The starting design was a 92-residue helical minibinder set against a DUF192 domain-containing protein from an Anaerolineaceae bacterium.

Target sequence: MKTIQLRKSSPPRTLLNLKVCDTFFNRFRGLMLTKELAPDGGIMLVGDAESKVNASIHTMFMRYDITVLWLDKDRVLVDKVLAKKWKLYYAPQAPAQYILEMHPDRFDDFAIGDKFEIL

Starting binder sequence: DLTPREDRKLSRAYRYAKENGFSSITALVAMGLVLMVLNAEPPPETPEEIDEEIEEAIEEFEEEREEHPGLPVVDADDLRRIARRVLLEEDD

Structure prediction before any mutation:
């Protein structure tokens, strides 16, 4: 599985180290059964295009709650949620192509409109 | 991160559930149970051990469902049928 670095473009320029999930079953697995998350770690789920439906996620079989960020095709944050474990789905309120899942303590680090860049 | 074996088993579970008319919810839960068995410590090796792990995974799901009121009721026999088909019929 490929790892990338993603950075919020505006101060504070938070840096994330994310594993890329770009296949159907890797996106299904996500962080399921994962024991713990590093503070700067997580996953990025990659869709084929902007969508609300295809950007929906589940938290079934999760061991903890997670911060979910939905990014549009330009990697601008369009929605976020502090997702509770063991839910069938969460969907963004705007079309998204990238989904970031990370440590729950990061929820307040990001605001709608934040832009991310791949390093 | 899915191993090739995990990927194959999940694909089989998804296809089997779809082809045999199981609901999408049943398929999702069964796929999760298959992953639980494949990630068990120690890994089950015999058909009997695999079957025991399937039963333990179903029990764990039922316990979580009782603690999370939004989760659907899923027929344990359906889960068992999918998991056994996937985990016992081509390789261990």
């Amino acid at each position: 599985m490929k790892t990338i670095q993603l950075r919020k473009s505006s101060p504070p320029r938070t840096l994330l180290n994310l594993k890329v999930c770009d296949t159907f079953f890797n996106r299904f697995r996500g962080l399921m059964l994962t024991k713990e998350l590093a503070p700067d770690g997580g996953i990025m789920l990659v869709g084929d295009a902007e969508s609300k439906v295809n950007a929906s996620i589940h938290t079934m079989f999760m061991r903890y709650d997670i911060t979910v960020l939905w990014l549009d095709k330009d990697r601008v944050l369009v929605d976020k949620v502090l997702a509770k474990k063991w839910k069938l789905y969460y969907a963004p309120q705007a079309p998204a192509q990238y989904i970031l899942e990370m440590h729950p303590d990061r929820f307040d680090d990001f605001a709608i409109g934040d832009k991310f860049e791949i390093l | 991160d899915l191993t090739p074996r995990e990927d194959r088993k999940l694909s089989r579970a998804y296809r089997y559930a779809k082809e045999n008319g199981f609901s999408s919810i049943t398929a999702l839960v069964a796929m999760g149970l298959v992953l639980m068995v494949l990630n068990a410590e120690p890994p089950p090796e015999t058909p009997e051990e695999i079957d025991e792990e399937i039963e333990e995974a179903i029990e764990e799901f039922e316990e979580e469902r009782e603690e999370h009121p939004g989760l659907p009721v899923v027929d344990a026999d359906d889960l068992r049928r999918i998991a056994r088909r996937v985990l016992l019929e081509e390789d261990d």

The binder's opening loop and first helix lay against a target helix bearing Phe24, Phe25, Phe28 and Arg29. Its second helix reached from there to the target's Leu33, Met60 and Phe61, while its third helix and the following loop covered the target's Trp86 and Leu88.

All structures and outcomes here were computed, not measured. Each round made substitutions in the template, the best binder found up to that point.

## Round 1: Position 83

Changing alanine 83 to valine, in the fourth helix, pushed predicted binding upward. Neither side chain touched the target steadily. Elsewhere, binder Leu28 reached target Phe28, and binder Glu64 gained a hydrogen bond to target Trp86. The larger side chain may have adjusted the binder's own packing. Val83 entered the template.

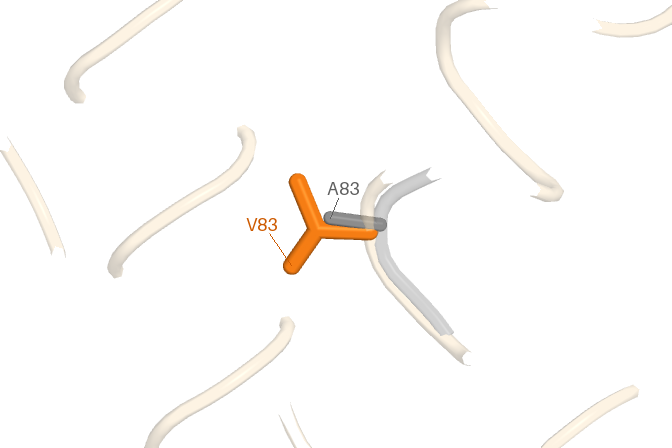
Alanine 83 to valine, with the old side chain gray and the new one orange; target residues, blue in close-ups, are too distant to appear. Only one of the repeated predictions is pictured each time, with dashes for its possible hydrogen bonds; the discussion ignores those that don't recur across predictions.

## Round 2: Positions 14 and 68

With tyrosine 14 changed to phenylalanine and histidine 68 to methionine, the binder's predicted hold was weaker. Position 14, in the first helix, still met target Phe24 and Phe25, and loop position 68 still met target Trp86. Both substitutions removed polar groups, and binder Glu64 lost its hydrogen bond, but neither could be blamed separately. The template stood.

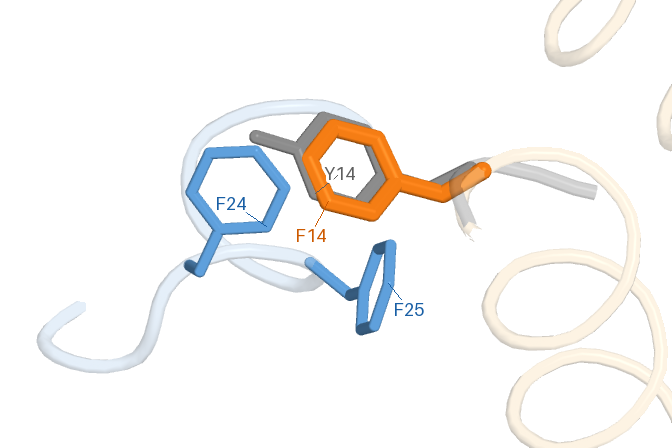
Tyrosine 14 to phenylalanine, beside target Phe24 and Phe25.

## Round 3: Positions 29 and 64

Substituting valine 29 to serine and glutamate 64 to tyrosine strongly disfavored modelled binding. In the second helix, Val29 had grazed target Met60 and Phe61, whereas serine grazed only Phe61. In the third, Tyr64 leaned on target Trp86 without glutamate's hydrogen bond. Losing that bond, or placing polar serine beside a greasy patch, may have been costly. Neither substitution was kept.

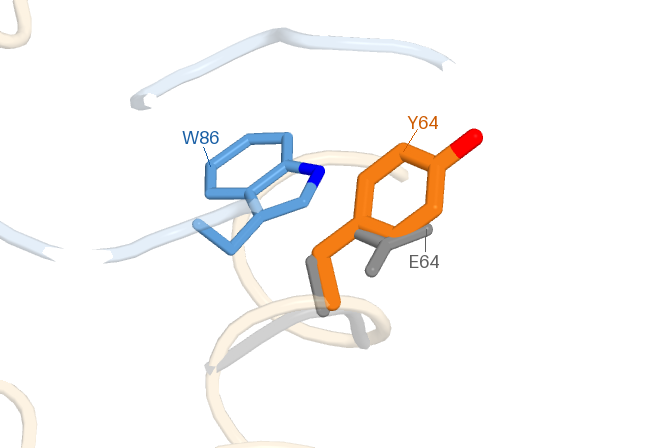
Glutamate 64 to tyrosine, beside target Trp86.

## Round 4: Positions 1, 35 and 64

Together, aspartate 1 to histidine, leucine 35 to phenylalanine and glutamate 64 to glutamine drove predicted binding sharply downward. His1 added a hydrogen bond to the backbone of target Met1, and Gln64 preserved the one to target Trp86. Phe35, in the second helix, extended leucine's contact with target Arg29 to Met32 and Leu33. However, binder Glu6 lost its salt bridge to that arginine, perhaps disturbed by the new ring. The variant was discarded.

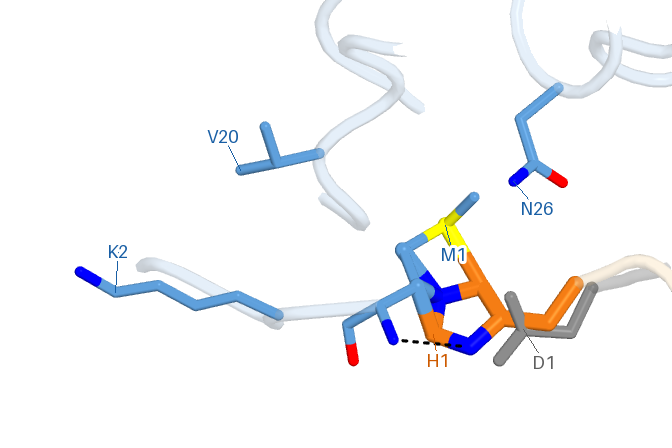
Aspartate 1 to histidine, with target Met1, Lys2, Val20 and Asn26.

## Round 5: Positions 1, 11 and 36

The variant with aspartate 1 to lysine, serine 11 to threonine and methionine 36 to tyrosine had a much weaker predicted hold. Lys1 and Thr11 kept their respective target partners, Met1 and Phe25. In the second helix, Met36 had nestled against target Leu33 and Phe61, but tyrosine only brushed Leu33. A rigid ring probably fitted less well than a flexible chain. Binder Phe61 also lost touch with target Trp86, and the template was retained.

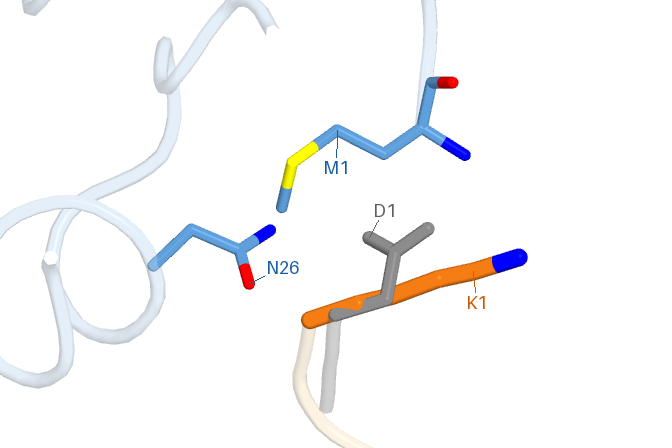
Aspartate 1 to lysine, near target Met1 and Asn26.

## Round 6: Positions 11, 14 and 36

Serine 11 to leucine, tyrosine 14 to methionine and methionine 36 to tyrosine jointly worked heavily against computed binding. The two first-helix positions stayed against target Phe25, with Met14 also meeting Phe24. Tyr36 again made only glancing contact, strengthening the suspicion that it fitted poorly. A new salt bridge between binder Glu41 and target Lys35 did not rescue the variant, which was dropped.

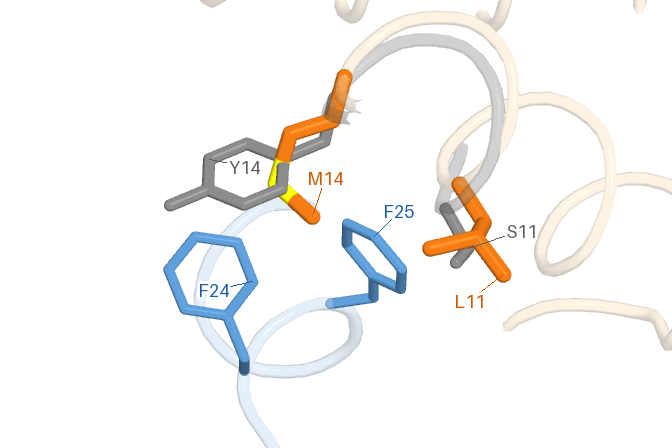
Tyrosine 14 to methionine and serine 11 to leucine, beside target Phe24 and Phe25.

## Round 7: Position 18

Changing lysine 18 to serine left predicted binding about where it was. This first-helix position had no lasting target contact with either side chain. The bridge from binder Glu41 to target Lys35 reappeared without evident benefit, and the template kept lysine.

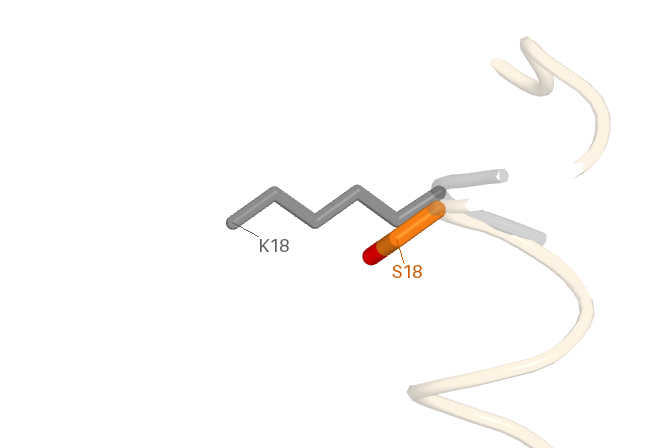
Lysine 18 to serine, with no target residue near enough to draw.

## Round 8: Positions 6, 10 and 68

With glutamate 6 changed to tyrosine, leucine 10 to phenylalanine and histidine 68 to arginine, the modelled hold was far weaker. In the first helix, Tyr6 traded the salt bridge with target Arg29 for contact with Phe25, while Phe10 added target Phe24 to leucine's partners, Phe25 and Phe28. Arg68 remained on target Trp86 but brought its positive charge near target Lys85. The binder's opening loop also lost contacts. Repulsion and loop displacement were both plausible causes, and nothing was carried forward.

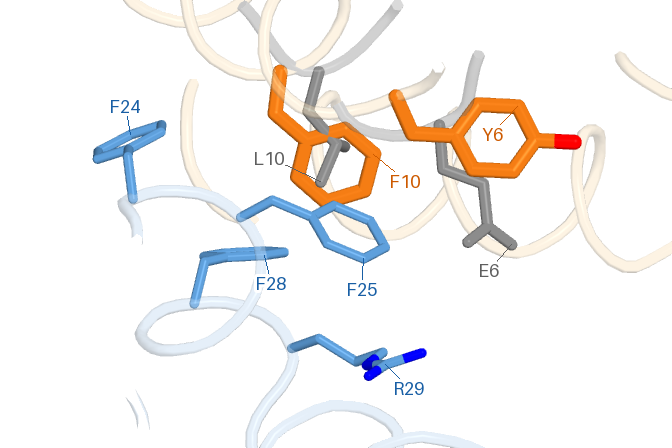
Leucine 10 to phenylalanine and glutamate 6 to tyrosine, with target Phe24, Phe25, Phe28 and Arg29.

## Round 9: Positions 1, 31 and 64

Aspartate 1 to glutamate, methionine 31 to phenylalanine and glutamate 64 to leucine strongly disfavored predicted binding. Glu1 stayed beside target Met1. Met31, in the second helix, had spanned target Phe25 and Phe28, but phenylalanine reached only Phe28. Binder Leu10 and Ser11 also lost contacts with that patch, suggesting crowding. Leu64 touched target Trp86 but could not hydrogen-bond to it. The template was unchanged.

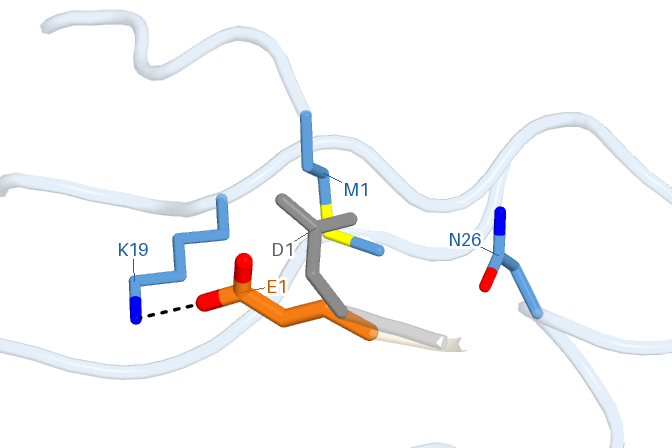
Aspartate 1 to glutamate, with target Met1, Lys19 and Asn26.

## Round 10: Position 41

Glutamate 41 to glutamine moved computed binding in neither direction. This loop glutamate had only skimmed target Lys35, and glutamine made no steady contact. The charge pair appeared peripheral, and Glu41 stayed.

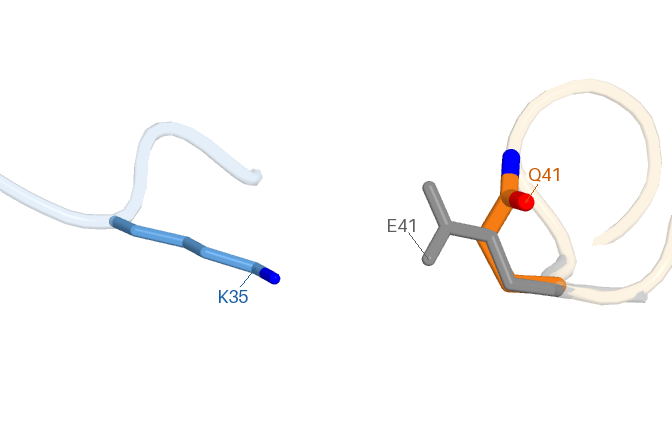
Glutamate 41 to glutamine, near target Lys35.

## Round 11: Positions 2 and 64

In the variant with leucine 2 to tyrosine and glutamate 64 to tyrosine, the predicted hold was much weaker. No reliable bound arrangement emerged, so new contacts could not be read. Leu2 had tucked against target Phe25, Asn26 and Arg29, and Glu64 had hydrogen-bonded to target Trp86. Bulky rings may have upset either site. Both were rejected.

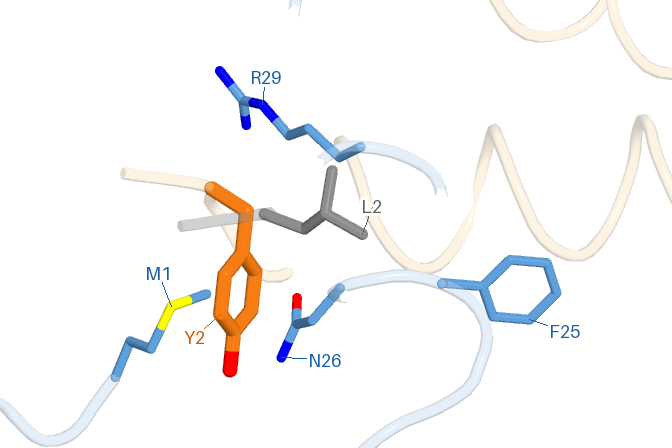
Leucine 2 to tyrosine, with target Met1, Phe25, Asn26 and Arg29.

## Round 12: Positions 1, 10 and 35

Aspartate 1 to methionine, leucine 10 to glutamate and leucine 35 to tryptophan weighed heavily against modelled binding. Again the binder's placement was too uncertain to interpret. Glu10 put a charge where leucine had met target Phe25 and Phe28, a likely penalty, and Trp35 may have been too large beside target Arg29. The template stood.

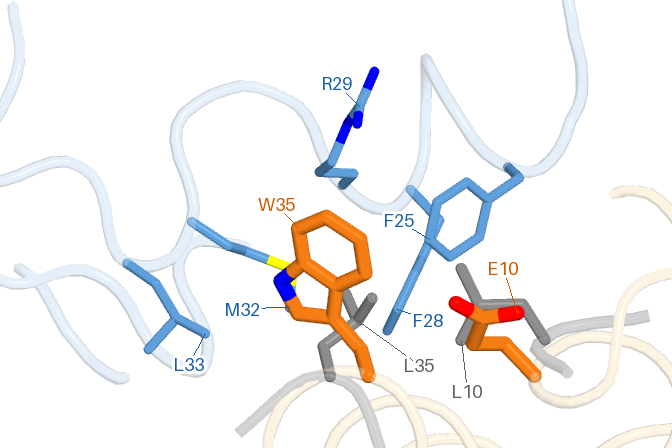
Leucine 35 to tryptophan and leucine 10 to glutamate, with target Phe25, Phe28, Arg29, Met32 and Leu33.

## Round 13: Positions 2, 28 and 29

Leucine 2 to methionine, leucine 28 to methionine and valine 29 to phenylalanine together raised predicted binding. Met2 kept target Phe25 and Asn26 but lost Arg29 and a backbone hydrogen bond. Met28, in the second helix, retained leucine's target partners, Phe28, His58 and Met60. Phe29 settled against target Met60 and Leu88, where valine had made only light contact nearby. Better nonpolar fit may have outweighed losses that included binder Glu64's hydrogen bond, though no substitution could be credited alone. All three entered the template.

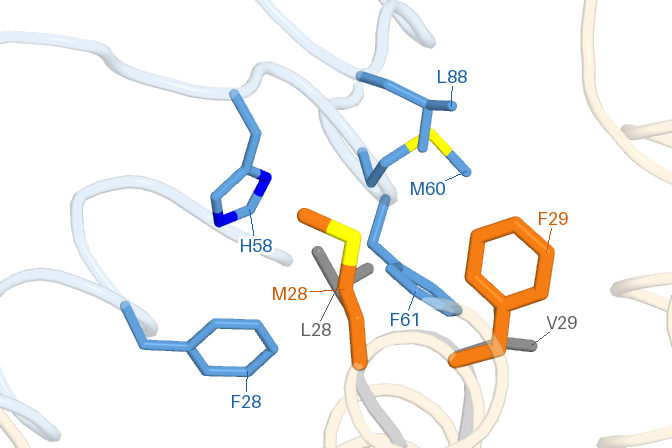
Leucine 28 to methionine and valine 29 to phenylalanine, with target Phe28, His58, Met60, Phe61 and Leu88.

## Round 14: Positions 64 and 71

With glutamate 64 changed to aspartate and leucine 71 to isoleucine, the expected hold was essentially unchanged. The shorter acid still touched target Trp86, while Ile71, in the loop, kept target Met60 but lost Leu88. These conservative substitutions seemed tolerated, but were not adopted.

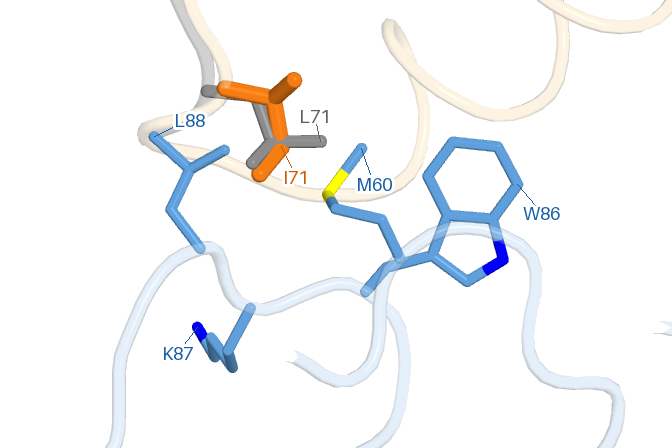
Leucine 71 to isoleucine, with target Met60, Trp86, Lys87 and Leu88.

## Round 15: Positions 29 and 35

Phenylalanine 29 to leucine and leucine 35 to aspartate strongly disfavored computed binding. Leu29 exchanged target Met60 and Leu88 for Phe61. Asp35 formed a salt bridge with target Arg29 but gave up leucine's contacts with Phe28 and Met32. The bridge probably could not repay the cost of a charge on this nonpolar surface. Neither substitution was kept.

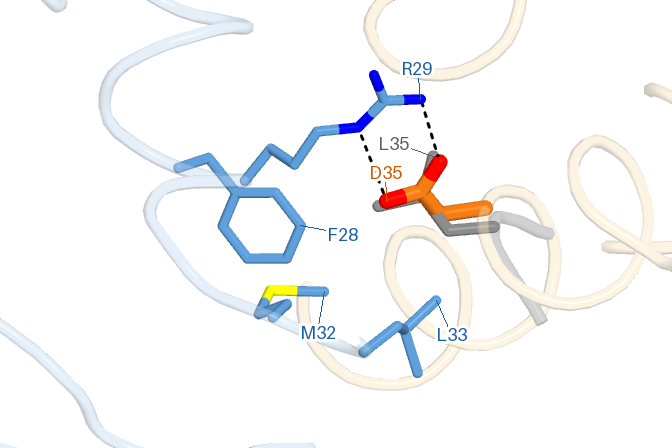
Leucine 35 to aspartate, with target Phe28, Arg29, Met32 and Leu33.

## Round 16: Positions 10 and 29

Leucine 10 to phenylalanine, with phenylalanine 29 back to valine, pushed predicted binding upward. Leu10 had been touching only target Phe25, whereas the ring also reached Phe28, Arg29 and Met32. Val29 merely grazed target Phe61, but binder Leu33 regained that residue and binder Glu64 recovered its hydrogen bond. The gain came despite the loss of binder Glu6's salt bridge. Phe10 had also appeared in round 8, so that setback may have arisen from its companions. Both substitutions were kept.

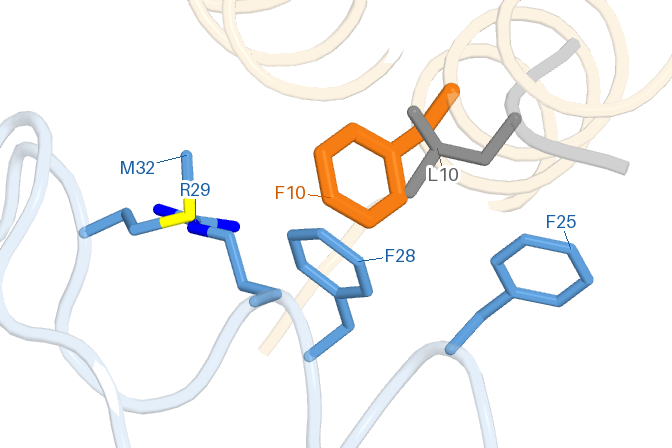
Leucine 10 to phenylalanine, with target Phe25, Phe28, Arg29 and Met32.

## The resulting design

The best design differed from the start by Met2, Phe10, Met28 and Val83. It was predicted to bind far better, with a confidently modelled interface.

Final binder sequence: DMTPREDRKFSRAYRYAKENGFSSITAMVAMGLVLMVLNAEPPPETPEEIDEEIEEAIEEFEEEREEHPGLPVVDADDLRRIVRRVLLEEDD

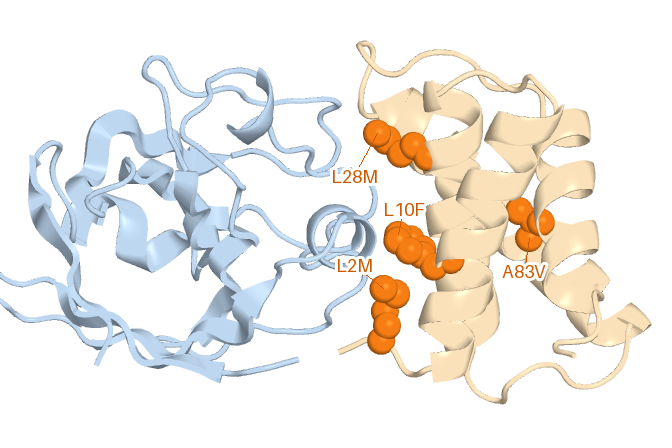
The final complex, with the target pale blue, the binder pale orange and side chains differing from the start as orange spheres.

The predictions favored broad nonpolar coverage of this target. Binder Phe10, Tyr14 and Met31 covered its phenylalanine-rich helix, with Met2 and Leu35 beside target Arg29. Flexible Met28 spanned target Phe28, His58 and Met60, while binder Leu33 and Met36 met target Phe61. Binder Phe61, His68, Leu71 and an acidic residue at 64 surrounded target Trp86, although the hydrogen bond there was not indispensable. Valine was preferred to alanine at 83, away from the interface.

The features to avoid came from combined substitutions, so each remained a suspect only: acidic residues at binder positions 10 and 35, a positive charge at 68, uncharged replacements at 64, and aromatic rings at 2, 31, 35 and 36. Overall, the predictions favored well-fitted hydrophobic side chains over added salt bridges.